The target is a POTRA domain-containing protein from Hymenobacter.

Target sequence: MPAPWAAAPGTPRIGRISWRGNAVVPTARLNEVLGLRPGDAYDSLAVEKRLSYDPARPDITSLYMDHGYLYFQVAPVAKRQADGTVDLAFTVTEGRMARLRHVFITGNLDASAKAALLKRLPLRTGDDFSRAKLMEANRLLAQQNRFDPKRIGINPQPVWRPTETTDLVDIELVLVPKA

Starting minibinder sequence: MARKKSEKERAYMALFGIMLDQIAEIAKKKGLTPEELRKKFKEIFRKNKDKTASELFEILLKQI

All structures here are computed, and every statement about binding is a prediction drawn from them rather than a measurement.

## Design 1: positions 7 and 14

In the binder's first helix, Glu7 to Ala is combined with Ala14 to Asp. In the parent, the best design so far, Glu7 lies against target Tyr71 and Ala14 against target Met65. The predicted effect on affinity is strongly detrimental, and no reliable complex emerges. A carboxylate beside methionine may be costly to bury, although the shortened side chain at position 7 could also contribute.

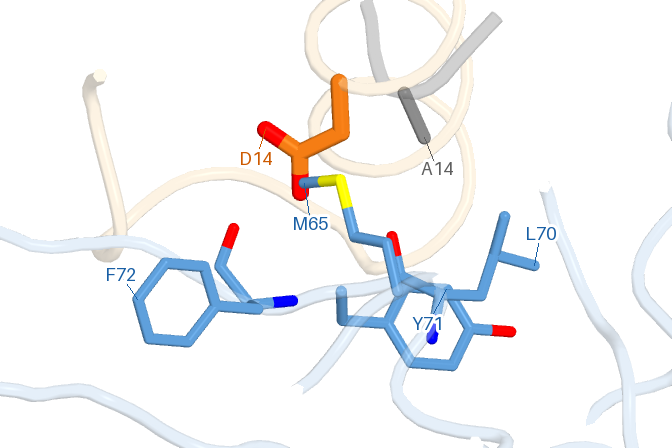
Ala14 to Asp, overlaid on the parent's pose near target Met65, Leu70, Tyr71 and Phe72, with the old side chain gray, the new one orange and target residues blue. Only one of the repeated predictions is pictured each time, with dashes for its possible hydrogen bonds; only those that persist from model to model count as bonds in the text.

## Design 2: positions 3, 14 and 22

The replacements are Arg3 to Met, Ala14 to Leu and Gln22 to Lys. Arg3, in the opening loop, contacts target Tyr71 and Trp160 and pairs with Asp167. Ala14 touches target Met65, while Gln22 hydrogen-bonds to target Asn138 and the Ile152 backbone. The outcome for modelled engagement is a large loss, with no dependable pose. A removed salt bridge, crowding at position 14 and a positive charge near target Lys150 are all possible causes.

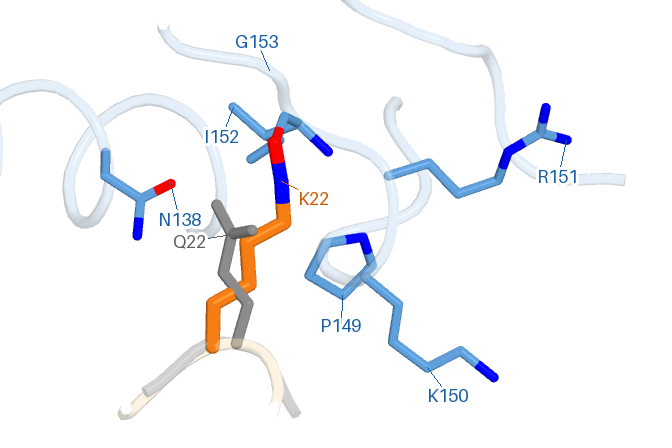
Gln22 to Lys, with target Asn138 and Pro149 through Gly153.

## Design 3: positions 12 and 18

Tyr12 to Asp and Ile18 to Leu both alter the first helix. Tyr12 rests on target Pro156, and Ile18 sits among target Leu134, Met135, Asn138 and Ile154. The variant's predicted grip is far looser, and its placement is uncertain. Aspartate is a poor substitute for a ring against proline, and leucine branches differently from isoleucine, so either could disturb the fit.

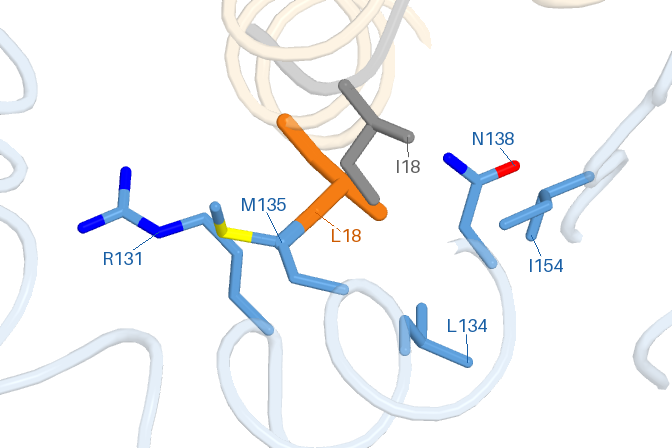
Ile18 to Leu, among target Arg131, Leu134, Met135, Asn138 and Ile154.

## Design 4: position 52

Thr52 to Asp changes a loop residue that only grazes target Asn155. In the prediction, this variant performs much worse than the parent and finds no convincing pose. The replacement is solely responsible, but so slight a contact does not explain why.

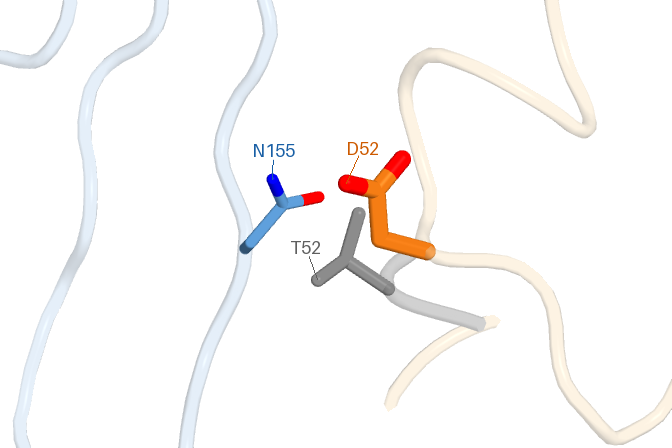
Thr52 to Asp, beside target Asn155.

## Design 5: positions 26, 53 and 54

Ile26 to Met accompanies Ala53 to Glu and Ser54 to Leu. Ile26 leans on target Lys150. In the third helix, Ala53 and Ser54 hydrogen-bond through their backbones to target Asn155, and the serine side chain bonds to it too. With these replacements, the binder is expected to bind far more loosely, and its position cannot be established. Losing the hydroxyl and adding bulk against the target strand may contribute, but no replacement is isolated.

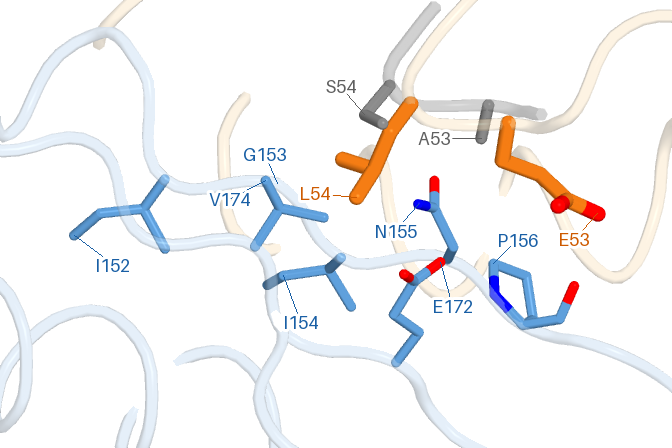
Ser54 to Leu and Ala53 to Glu, overlaid on the parent's pose near target Ile152 through Pro156, Glu172 and Val174.

## Design 6: position 21

Asp21 to Glu lengthens a first-helix side chain that scarcely reaches target Tyr53 and Met135. The computed effect on affinity is beneficial. Glu21 packs against target Met135 and forms a salt bridge with Arg139, probably because the extra methylene brings its charge within reach. Binder Leu15 loses touch with target Phe129, while Gln22 and Glu58 gain packing. This design becomes the parent.

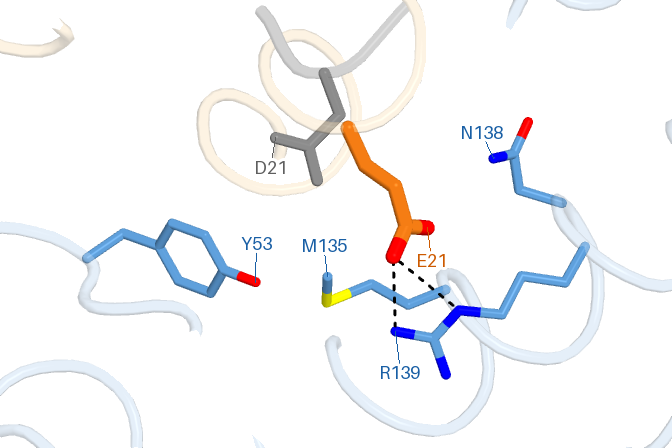
Asp21 to Glu, with target Tyr53, Met135, Asn138 and Arg139.

## Design 7: position 5

Lys5 to Met alters an opening-loop residue with no persistent target contact. The outcome for predicted engagement is a loss. Methionine makes no lasting contact either, so the interface offers no explanation, and the parent is retained.

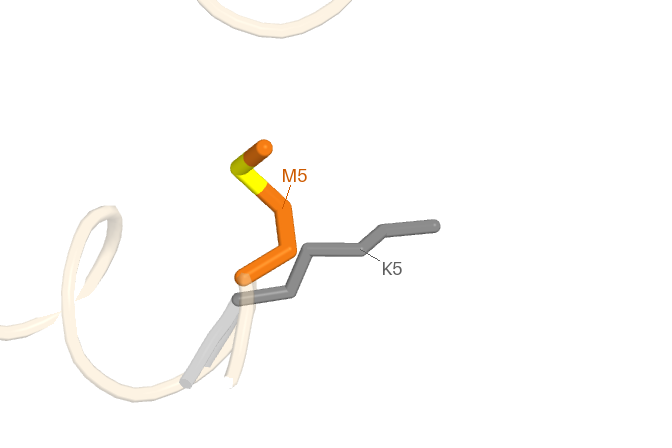
Lys5 to Met, with no target residue near enough to draw.

## Design 8: positions 15 and 22

Leu15 to His is paired with Gln22 to Met. Leu15 packs against target Ile154 and Pro156, and Gln22 bonds to target Asn138 and the Ile152 backbone. The modelled grip is much looser, without a trustworthy pose. A polar ring enters a hydrophobic patch while a hydrogen-bonding amide disappears, and either could account for the result.

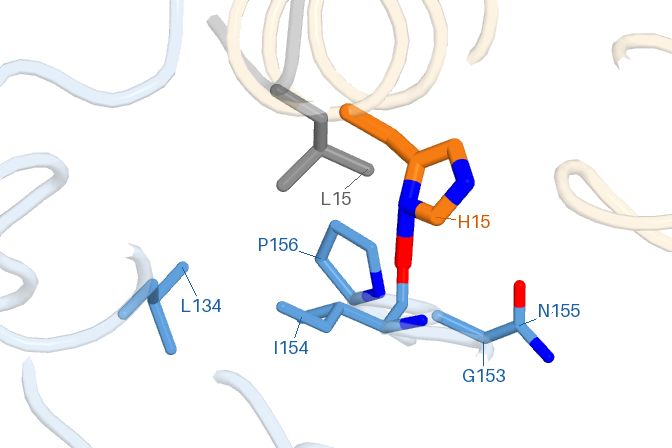
Leu15 to His, with target Leu134 and Gly153 through Pro156.

## Design 9: positions 10 and 22

Here Arg10 to Gln joins Gln22 to Glu. Arg10, in the first helix, bonds to the backbone of target Tyr71 and lies against Tyr71 and Gln73. Gln22 links target Asn138 and Ile152. The variant is predicted to perform far worse than the parent, with no credible placement. Glutamate cannot donate a hydrogen bond to a backbone carbonyl as glutamine can, though the loss of arginine may also matter.

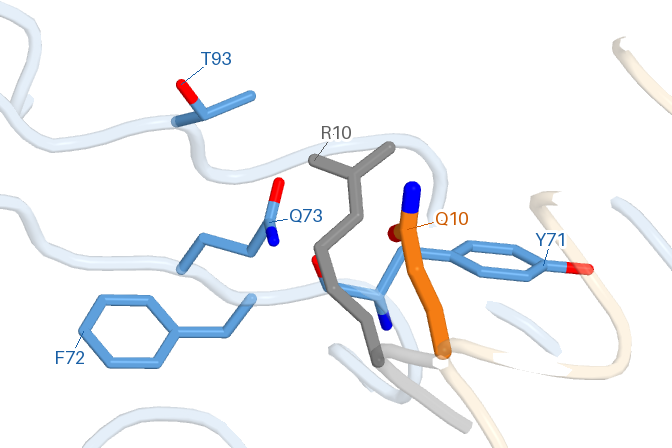
Arg10 to Gln, with target Tyr71, Phe72, Gln73 and Thr93.

## Design 10: positions 18, 22 and 39

The replacements are Ile18 to Tyr, Gln22 to Asp and Lys39 to Glu. Ile18 nestles against target Leu134, Met135, Asn138 and Ile154, and Gln22 bonds to Asn138 and Ile152. Lys39, in the second helix, brushes target Glu48. The resulting binder is expected to bind much more loosely and has no reliable pose. Tyrosine may overfill the isoleucine's site, and aspartate again removes a hydrogen-bond donor, but the effects cannot be separated.

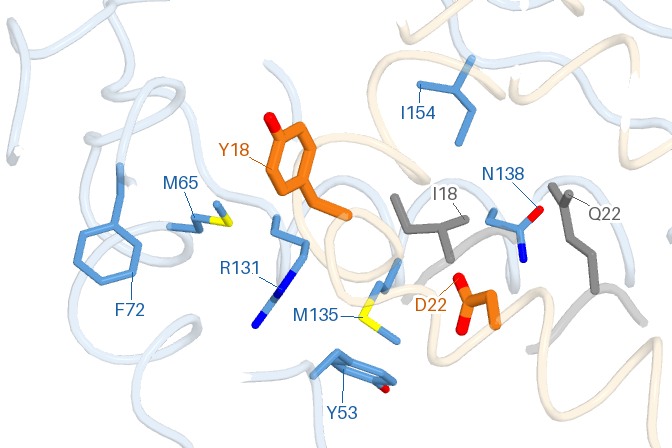
Ile18 to Tyr and Gln22 to Asp, overlaid on the parent's pose near target Tyr53, Met65, Phe72, Arg131, Met135, Asn138 and Ile154.

## Design 11: positions 10 and 26

Arg10 to Gln returns, now with Ile26 to Leu. The arginine contacts target Tyr71 and Gln73, and the isoleucine touches target Lys150. Essentially no effect on affinity is expected, and the parent stays. Gln10 keeps the packing without the hydrogen bond, while Leu26 makes no steady contact. Since glutamine is tolerated here, Gln22 to Glu becomes the likelier cause of the loss in design 9.

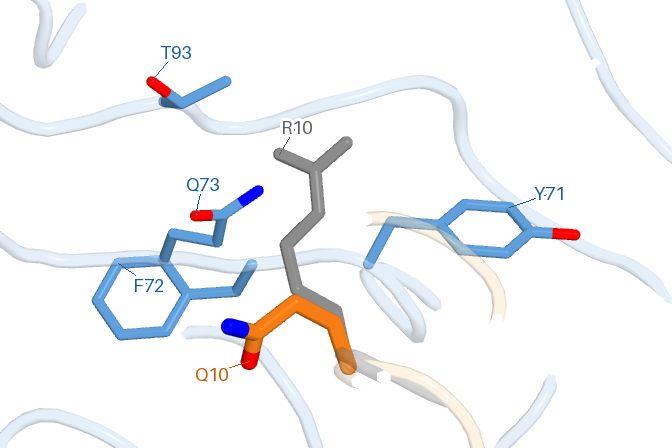
Arg10 to Gln, beside target Tyr71, Phe72, Gln73 and Thr93.

## Design 12: positions 11 and 21

Ala11 to Val is combined with Glu21 to Asp. Ala11, in the first helix, faces target Leu70 and Tyr71, and Glu21 engages target Met135 and Arg139. The outcome for computed engagement is a large loss. Asp21 gives up both contacts, undoing the gain of design 6. Val11 keeps its partners, but binder Arg10, Tyr12 and Leu15 each lose some packing, suggesting that the branched side chain also displaces the helix.

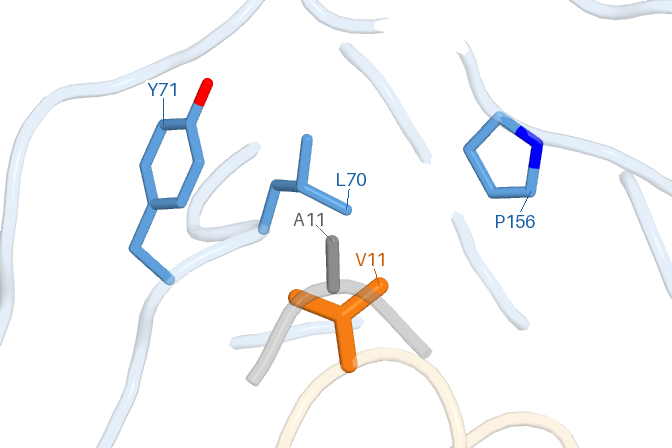
Ala11 to Val, with target Leu70, Tyr71 and Pro156.

## Design 13: positions 11, 35 and 58

This design makes Ala11 to Tyr, Glu35 to Val and Glu58 to Tyr. Ala11 meets target Leu70 and Tyr71, Glu35 in the second helix touches target Lys49, and Glu58 in the third pairs with target Arg151. The predicted grip is looser than the parent's. Tyr11 additionally reaches target Pro158, but binder Glu7, Tyr12 and Leu15 lose packing, again suggesting that bulk here shifts the helix. Val35 drops its contact and Tyr58 touches Arg151 without a salt bridge, so these may share the cost.

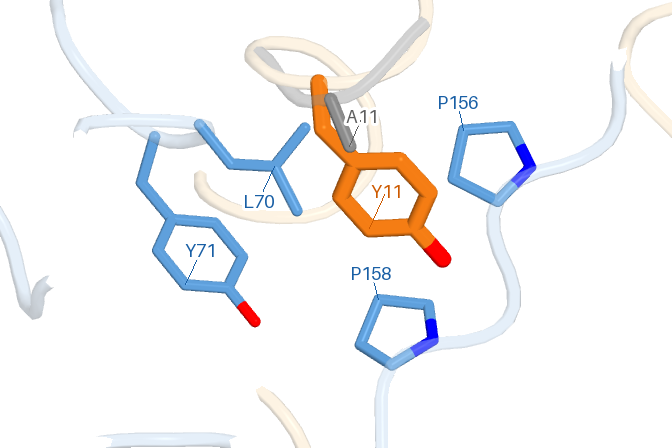
Ala11 to Tyr, with target Leu70, Tyr71, Pro156 and Pro158.

## Design 14: positions 28 and 53

Lys28 to Glu accompanies Ala53 to His. Lys28, in the first helix, has no stable target partner, while the Ala53 backbone bonds to target Asn155. The variant is predicted to perform better than the parent. His53 preserves that bond and adds one to the backbone of target Ile154. This plausibly helps, although Glu28, still without a partner, could act through overall charge. Both replacements are carried forward.

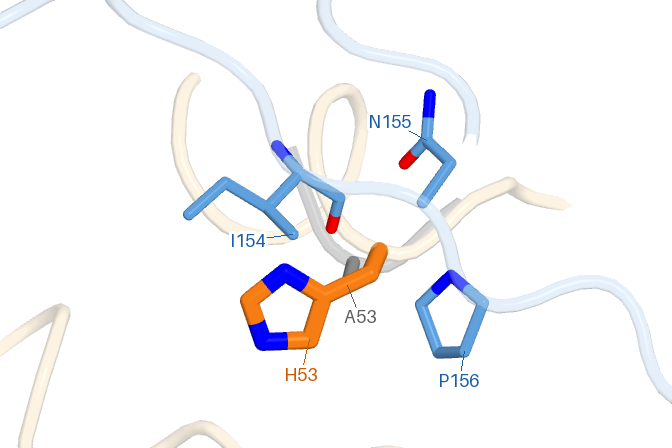
Ala53 to His, with target Ile154, Asn155 and Pro156.

## Design 15: positions 5, 17 and 22

Lys5 to Met is combined with Gly17 to Pro and Gln22 to Asn. Lys5 has no steady contact, Gly17 in the first helix skims target Tyr53 and Met135, and Gln22 bonds to target Asn138 and Ile152. With these in place, the binder is expected to bind more tightly, and all three are kept.

Met5 now packs against target Gln73 and bonds to it through the backbone, and Pro17 rests on target Tyr53. Asn22 retains the Asn138 bond and exchanges the Ile152 backbone for that of Pro149. Binder Arg3 loses its contacts, while Glu7 gains a salt bridge with target Arg161. No replacement can be credited alone, and because Met5 was unfavorable in design 7, any benefit from it probably depends on context.

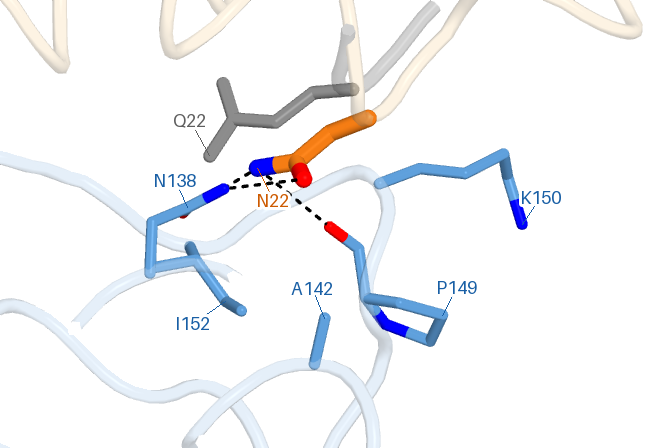
Gln22 to Asn, with target Asn138, Ala142, Pro149, Lys150 and Ile152.

## What the target asks of a binder

Design 15 is the best overall, with a confidently modelled interface and predicted binding far better than at the start. It carries Met5, Pro17, Glu21, Asn22, Glu28 and His53.

Final sequence: MARKMSEKERAYMALFPIMLENIAEIAEKKGLTPEELRKKFKEIFRKNKDKTHSELFEILLKQI

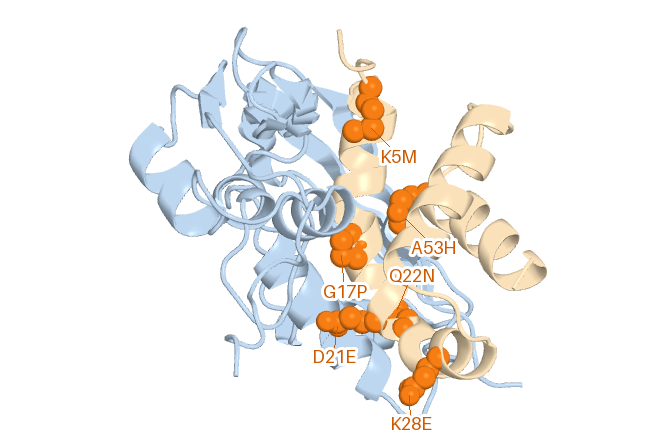
The final complex, with the target pale blue, the binder pale orange and side chains that differ from the start as orange spheres.

The predictions favor a first helix with small residues at 11 and 14, facing target Leu70, Tyr71 and Met65, and hydrophobic Tyr12, Leu15 and Ile18 covering target Pro156, Ile154 and Met135. Position 21 is best served by glutamate, long enough to reach target Arg139, the only gain isolated by a single replacement. Position 22 appears to need a neutral amide that bonds to both target Asn138 and nearby backbone. In the third helix, the favored arrangement has His53 and Ser54 bonding to the target's Ile154–Asn155 strand and Glu58 pairing with target Arg151.

The predictions disfavor aspartate at 52 and, more tentatively because the replacements came in groups, bulk at 11 or 14, polar residues in the hydrophobic patch, and charge or loss of the amide at 22.